# Side-chain changes in a nanobody designed against a rifampin ADP-ribosyltransferase

The target was a bacterial NAD(+)--rifampin ADP-ribosyltransferase.

Target sequence: MTGPFLHGTRAAFAPGDLVLPGRPSHFRPERPLMHVYFTTRPEAAAWGAELAAALALEAADPPEARVYEVEPTGPFEDDPNVTDKKFPGNPTRSYRSRAPLRVVGEVSDWPRHSPKELEVMLTGLARLRAQGLDVVYD

Starting nanobody, numbered sequentially along the chain: QVQLVESGGGLVQAGGSLRLSCAASGSIYVISIMGWYRQAPGKERELVAAIAIFDGGTYYADSVKGRFTISRDNAKNTVYLQMNSLKPEDTAVYYCAAKLMLSSADYWGQGTQVTVSS

A model of the two together, with the target as the first chain:
Amino acid sequence: MTGPFLHGTRAAFAPGDLVLPGRPSHFRPERPLMHVYFTTRPEAAAWGAELAAALALEAADPPEARVYEVEPTGPFEDDPNVTDKKFPGNPTRSYRSRAPLRVVGEVSDWPRHSPKELEVMLTGLARLRAQGLDVVYD
Amino acid sequence: QVQLVESGGGLVQAGGSLRLSCAASGSIYVISIMGWYRQAPGKERELVAAIAIFDGGTYYADSVKGRFTISRDNAKNTVYLQMNSLKPEDTAVYYCAAKLMLSSADYWGQGTQVTVSS
């Protein structure tokens, strides 16, 4: 498994910082995440950053979407929220770890989704939650 | 719930081509992966190709690399499998499968028969 590994977020980091498990979930803010999430796919990292920023609870000044190159510091596995055993080889190339990610640096030129694409995604996730069909594996 | 409907199967001579379609519909809108399995009589179902809906990442089984191409239509929740240079060993029922974001449920189509004559 080769990188670069990417982490999308609303948090600001400097090189050498650790992305720690235990951050509030943007889907269930009252429950801290037991994993940190990352991917080798720039478009998937972009979704992570854009959703983290868009789902921030404070409306006055939404935080900036950011993508970082990271190094996992421990074992990691496929992200069960976006793939499962039906798809060995994990086309999403999305992962999670209970160990921190080490920040290598910020990626400044990452692909952005259109406001319409983001609206469609947020609407779909909200519909899952409203119907009680969302299952967050963490 | 999500429904997956396959089309495009049929009978074709070896060396020929077919294009399969799988359309997703239903009340759950967020699909993360779609793909194709196939099952020949007496054999286990095998993954043929898959595509990550959000970023276009693809997977192909070694037996079909260079001959089959999976693609997506972002506007229609539809994926296609272009099957070229077909061989008799490609004969199988082809099933569409999906992974929905944040769901553990299995989503499968009913299957479409592909028969490749020598």

All structures and shifts in binding described here came from computation, and none was measured.

## 1. Position 50

The first mutant changed A to L at position 50 in the binder's CDR2, where alanine rested against target F87. Computed binding went down sharply, and the starting design remained the parent. The mutant could not be placed reliably on the target, possibly because leucine needed more room than the space beside F87 allowed.

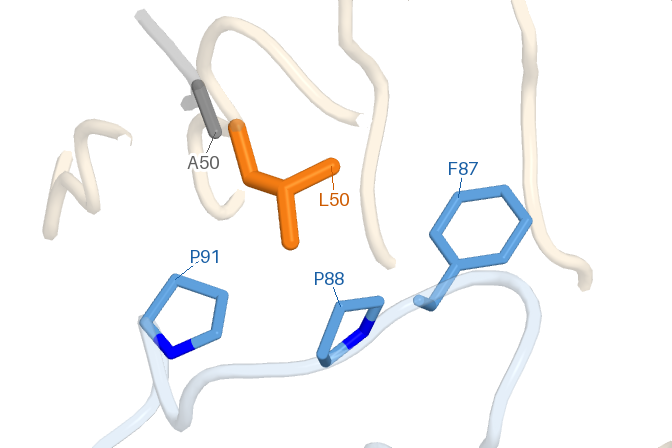
A to L at position 50, with the old side chain in gray, the new one in orange and target F87, P88 and P91 in blue. These views use one predicted model apiece and draw its polar contacts as dashes; the discussion ignores those that don't recur across predictions.

## 2. Positions 57 and 99

This mutant combined G to S at position 57 in CDR2 with K to R at position 99 in CDR3. The glycine grazed target R41 and P91, while the lysine hydrogen-bonded to the backbone of target P80 and lay against V82, T83, D84 and F87.

The pair brought computed binding far down and left no dependable pose. Arginine's broad guanidinium group may have fitted the lysine's site poorly, although the serine could also have contributed.

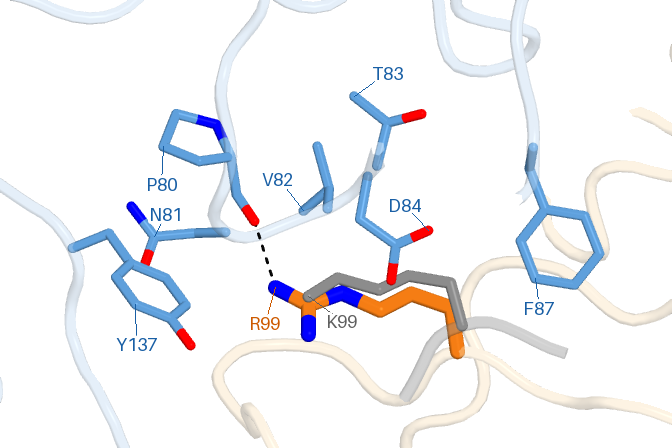
K to R at position 99, with target P80, V82, T83, D84 and F87.

## 3. Position 33

In CDR1, I to R at position 33 replaced a side chain that touched target T83, F87, P91 and T92. Computed binding dropped steeply, and the binder's placement became uncertain. This largely nonpolar patch probably suited a compact hydrocarbon better than a long, charged side chain.

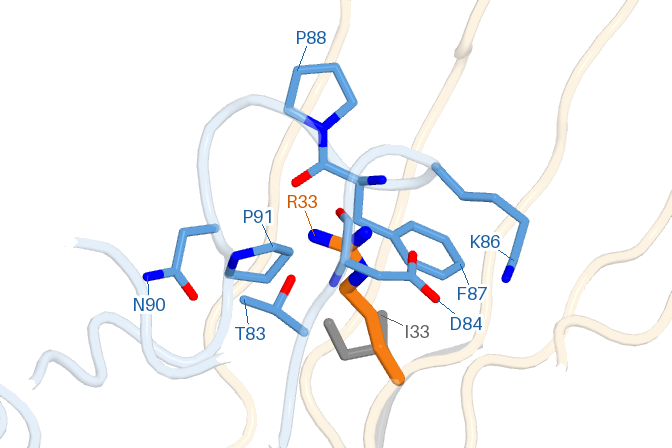
I to R at position 33, laid onto the parent's pose, with target T83, F87 and P91.

## 4. Position 107

The change Y to F at position 107 removed a hydroxyl from a CDR3 residue with no persistent target contact. Computed binding went up, and the mutant became the parent.

The phenylalanine made no lasting contact either. Elsewhere, binder Y29 gained contact with target M121, and binder V30 lost contact with target L125. These shifts did not clearly explain the gain.

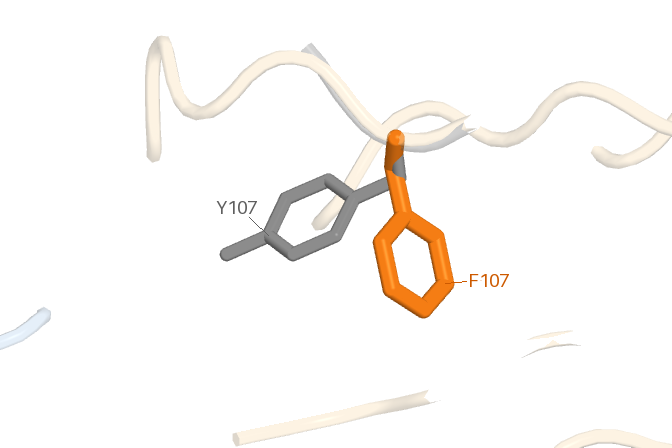
Y to F at position 107, with no target residue near enough to draw.

## 5. Positions 35 and 106

G to F at position 35 in CDR1 accompanied D to Y at position 106 in CDR3. In the parent, the glycine only brushed target F87, and the aspartate only brushed target K86. A large fall in computed binding followed, with no reliable complex. The phenylalanine may have caused crowding, or the tyrosine may have removed a useful negative charge near K86.

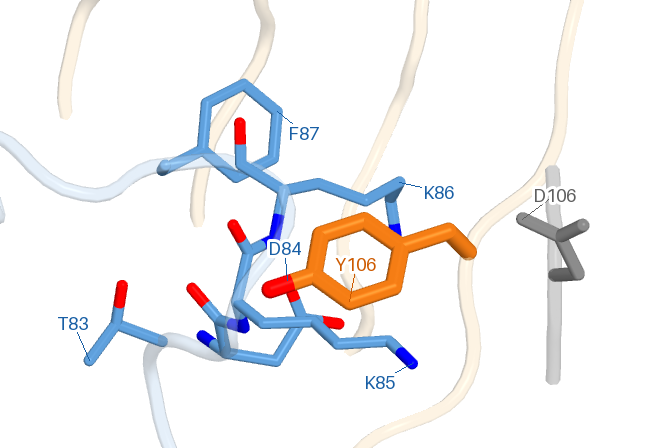
D to Y at position 106, laid onto the parent's pose, with target D84, K85 and K86.

## 6. Positions 35 and 54

Here G to D at position 35 was paired with F to W at position 54 in CDR2. The glycine lay at the edge of target F87, and the phenylalanine sat against target W47 and M121. Computed binding went far down, and no pose could be trusted. A carboxylate buried near F87 and an oversized ring at position 54 were both plausible causes.

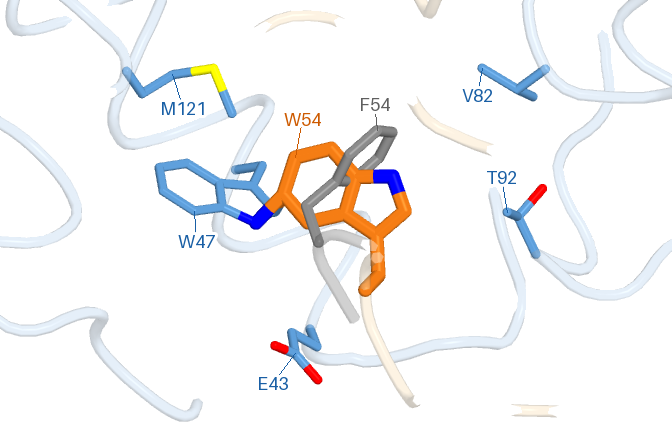
F to W at position 54, with target E43, W47 and M121.

## 7. Position 104

S to R at position 104 replaced a CDR3 serine that hydrogen-bonded to target Y137. Computed binding went down, so the parent was kept. The arginine leaned on target V135 without making that bond, and binder V30 regained target L125. The new contacts apparently did not make up for the lost polar one.

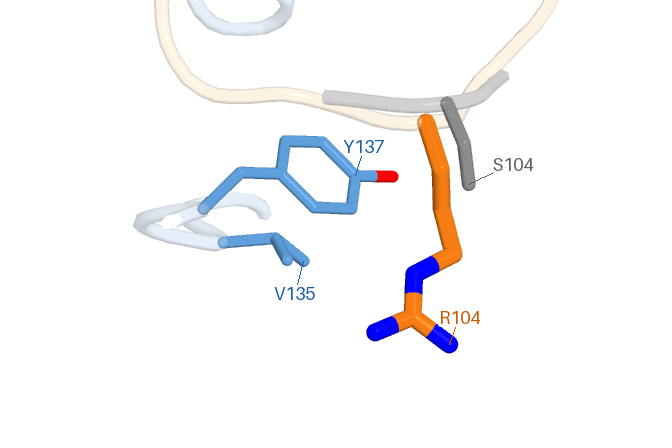
S to R at position 104, with target V135 and Y137.

## 8. Positions 29 and 32

Two CDR1 changes came together, Y to R at position 29 and S to G at position 32. The tyrosine touched target W47, V120 and M121, while the serine touched target V82 and hydrogen-bonded to its backbone.

Computed binding fell a long way, leaving the pose unresolved. Placing a charge against a hydrophobic surface and removing the serine hydroxyl could each have been costly.

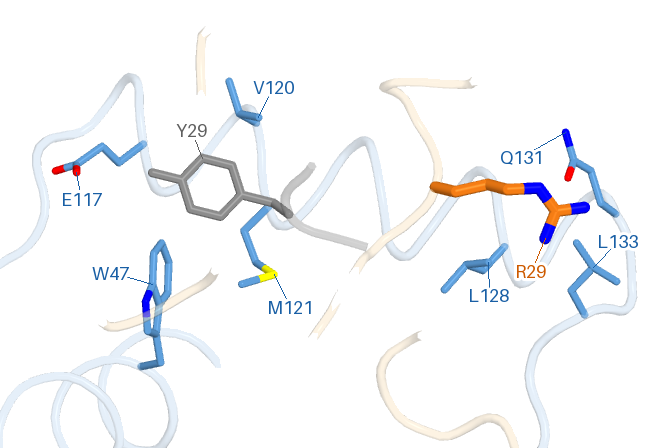
Y to R at position 29, laid onto the parent's pose, with target W47, V120 and M121.

## 9. Positions 57 and 102

This mutant carried G to D at position 57 and L to F at position 102 in CDR3. The glycine had only marginal contact with target R41 and P91. The leucine touched target N81, D134 and V136, and its backbone hydrogen-bonded to the backbones of N81 and V135. Computed binding rose, and both changes were carried forward.

The aspartate met target P91 and formed a salt bridge with R93. The phenylalanine kept the backbone bonds and lay against target N81 and L125. Binder F54 also gained contact with target E43, while binder M101 lost target L125. The charge pair, the larger hydrophobic side chain or both may have helped.

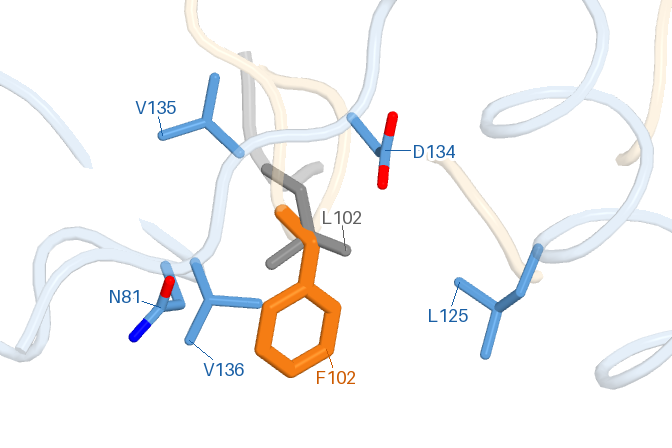
L to F at position 102, with target N81, L125, V135 and V136.

## 10. Position 104

S to R at position 104 was repeated in the new parent, where the serine only skimmed target L133, V135 and Y137. Computed binding was essentially unchanged, and the serine stayed.

The arginine residue hydrogen-bonded to the backbone of target G132, L133 and D134 and touched V135. Binder D55 gained a backbone hydrogen bond to target R41, and binder K99 lost contact with target D84. The change perhaps cost less than before because this parent had no serine bond to Y137 to lose.

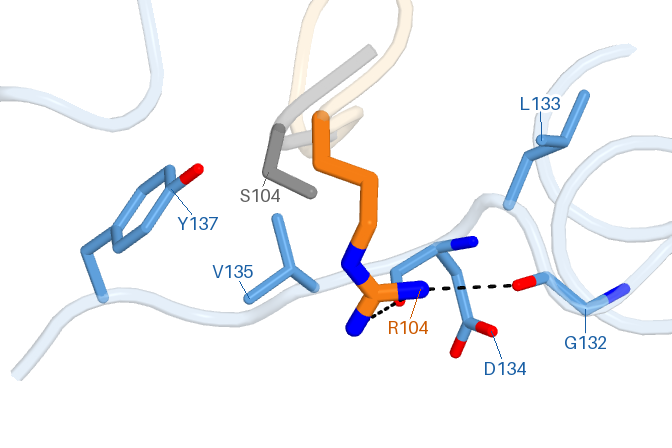
S to R at position 104, with target G132, L133, D134 and V135.

## 11. Positions 32 and 106

S to I at position 32 was combined with D to F at position 106. The serine hydrogen-bonded to the backbone of target V82, and the aspartate now formed a salt bridge with target K86. Computed binding went down markedly, and no credible pose emerged. Neither hydrophobic side chain could supply the polar interaction it replaced, a likely reason for the loss.

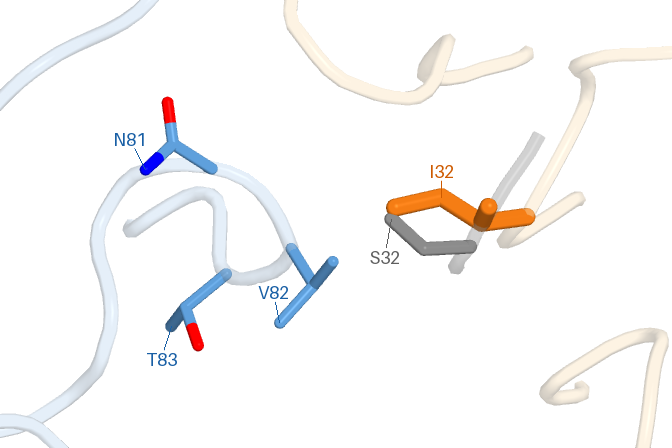
S to I at position 32, with target N81, V82 and T83.

## 12. Positions 32 and 57

S to N at position 32 came with the reversion D to G at position 57. The serine bonded to the backbone of target V82, while the aspartate touched target P91 and paired with R93.

The result was a steep drop in computed binding and an uncertain pose. Glycine had been tolerated in earlier parents, which suggested a poor fit for asparagine, although the missing carboxylate may have added to the loss.

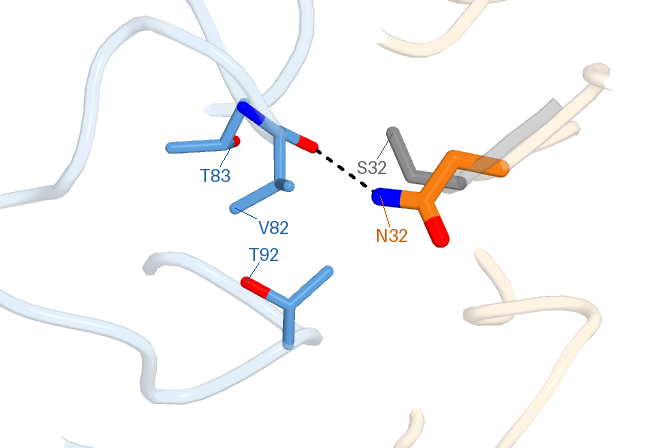
S to N at position 32, with target V82, T83 and T92.

## 13. Position 30

V to R at position 30 altered a CDR1 residue that rested on G124 in a target helix. Computed binding went down heavily. The arginine touched target L128 instead, binder S103 lost its hydrogen bond to the backbone of target L133, and binder D106 came near the like charge of target D84. A long, charged residue on this nonpolar helix face may have disturbed the wider interface.

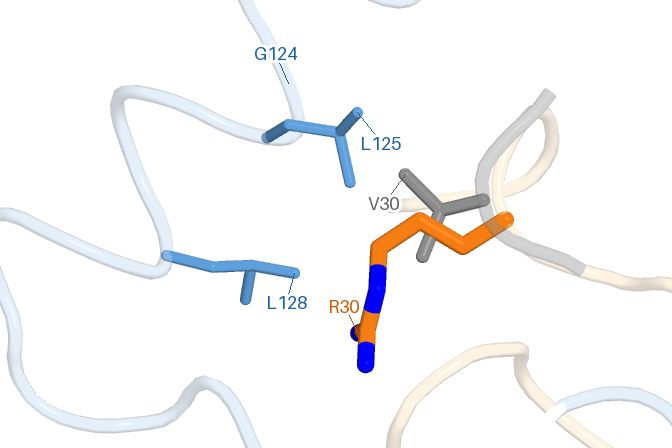
V to R at position 30, with target G124, L125 and L128.

## 14. Positions 59 and 98

The changes were Y to H at position 59 in CDR2 and A to S at position 98 in CDR3. The tyrosine scarcely reached target P88 and G89, and the alanine's backbone hydrogen-bonded to target K86. Together they sent computed binding up, giving a new parent.

The histidine settled against target G89, the serine kept the backbone bond, and binder D106 gained close contact with target K86. The smaller ring may have fitted this target loop better, but its effect was not separated from that of the serine.

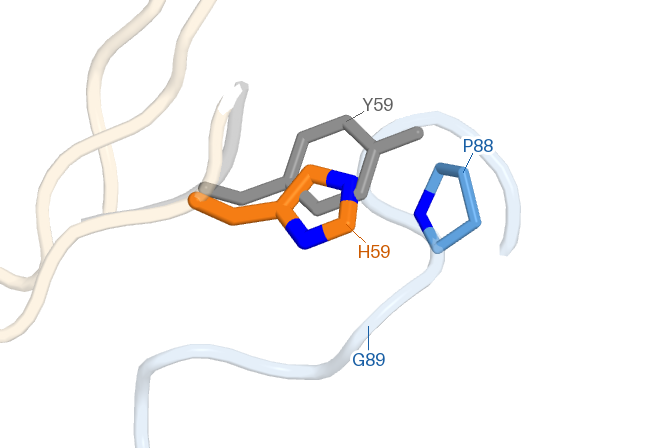
Y to H at position 59, with target P88 and G89.

## 15. Positions 50 and 55

Within CDR2, A to S at position 50 was joined by D to E at position 55. The alanine touched target F87. The aspartate touched target R41 and E43 and hydrogen-bonded to the E43 backbone, close to that residue's negative charge. Computed binding went up, and this mutant replaced the parent.

The serine stayed against target F87. The glutamate touched target R41, A44 and T92, with a hydrogen bond from its backbone to R41. Binder V30 regained target L125, and binder F54 lost target E43. Relief of charge repulsion may have contributed, while serine, unlike leucine, was apparently small enough for position 50.

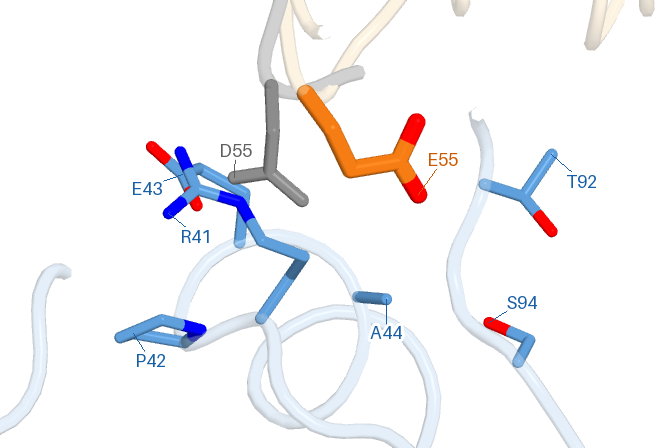
D to E at position 55, with target R41, E43, A44 and T92.

## 16. Position 30

V to A at position 30 shortened a side chain that now contacted target G124, L125 and L128. Computed binding fell far below that of the parent. The alanine made only glancing contact with target M121, and binder F102 lost target V136. Taken with the arginine result, this suggested that the helix favored a medium-sized hydrophobic residue.

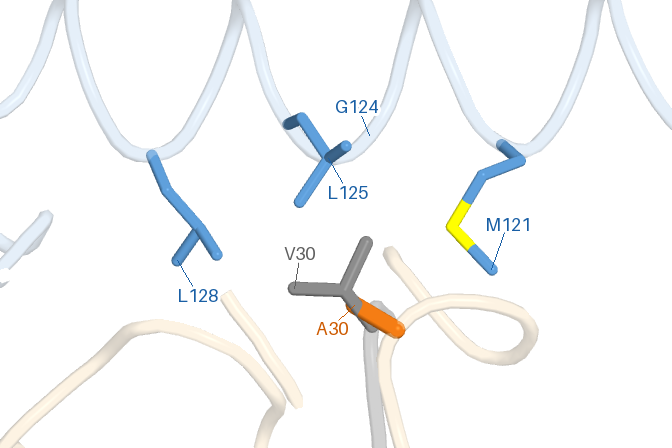
V to A at position 30, with target M121, G124, L125 and L128.

## 17. Position 102

F to I at position 102 replaced a residue that lay against target F27, N81 and V136 and shared backbone hydrogen bonds with N81 and V135. Computed binding went down sharply, with no reliable placement. Because leucine had been tolerated here, losing the ring seemed an incomplete explanation. Isoleucine branches next to the backbone and may have disturbed those hydrogen bonds.

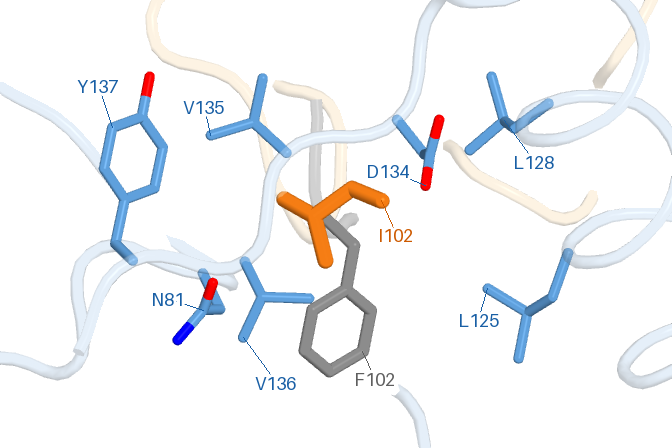
F to I at position 102, laid onto the parent's pose, with target N81, V135 and V136.

## Final design and target preferences

The best design was mutant 15, whose computed binding was far above that of the start. Its new residues were S50, E55, D57, H59, S98, F102 and F107, and its interface was predicted with confidence.

Final sequence: QVQLVESGGGLVQAGGSLRLSCAASGSIYVISIMGWYRQAPGKERELVASIAIFEGDTHYADSVKGRFTISRDNAKNTVYLQMNSLKPEDTAVYYCASKLMFSSADFWGQGTQVTVSS

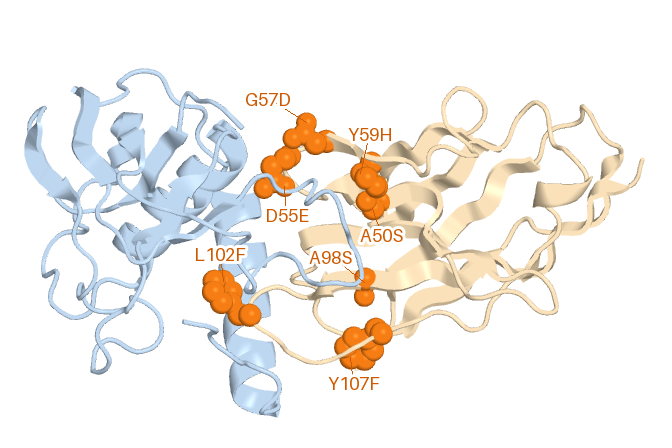
The final complex, with the target in pale blue, the binder in pale orange and the side chains that differ from the start as orange spheres.

The predictions favored closely sized hydrophobic residues on the binder: V30 against the target's G124 to L128 helix face, I33 against target F87 and P91, and F102 with its backbone bonded to target N81 and V135. Single changes supported each of these, as well as a small residue at position 50 beside target F87.

Evidence for other positions came from paired changes and was less certain. The favored design had acidic side chains facing basic ones, with binder E55 and D57 near target R41, D57 also paired with target R93, and binder D106 paired with target K86. It kept binder S32 bonded to target V82, binder F54 on target W47 and M121, and binder K99 along target V82 to D84.

The predictions disfavored arginine at binder positions 30 and 33, alanine at 30, leucine at 50 and isoleucine at 102, and arginine at 104 offered no gain. Every paired change that replaced binder S32, G35 or D106 also lowered computed binding greatly, so the predictions favored keeping small residues at 32 and 35 and a negative charge at 106.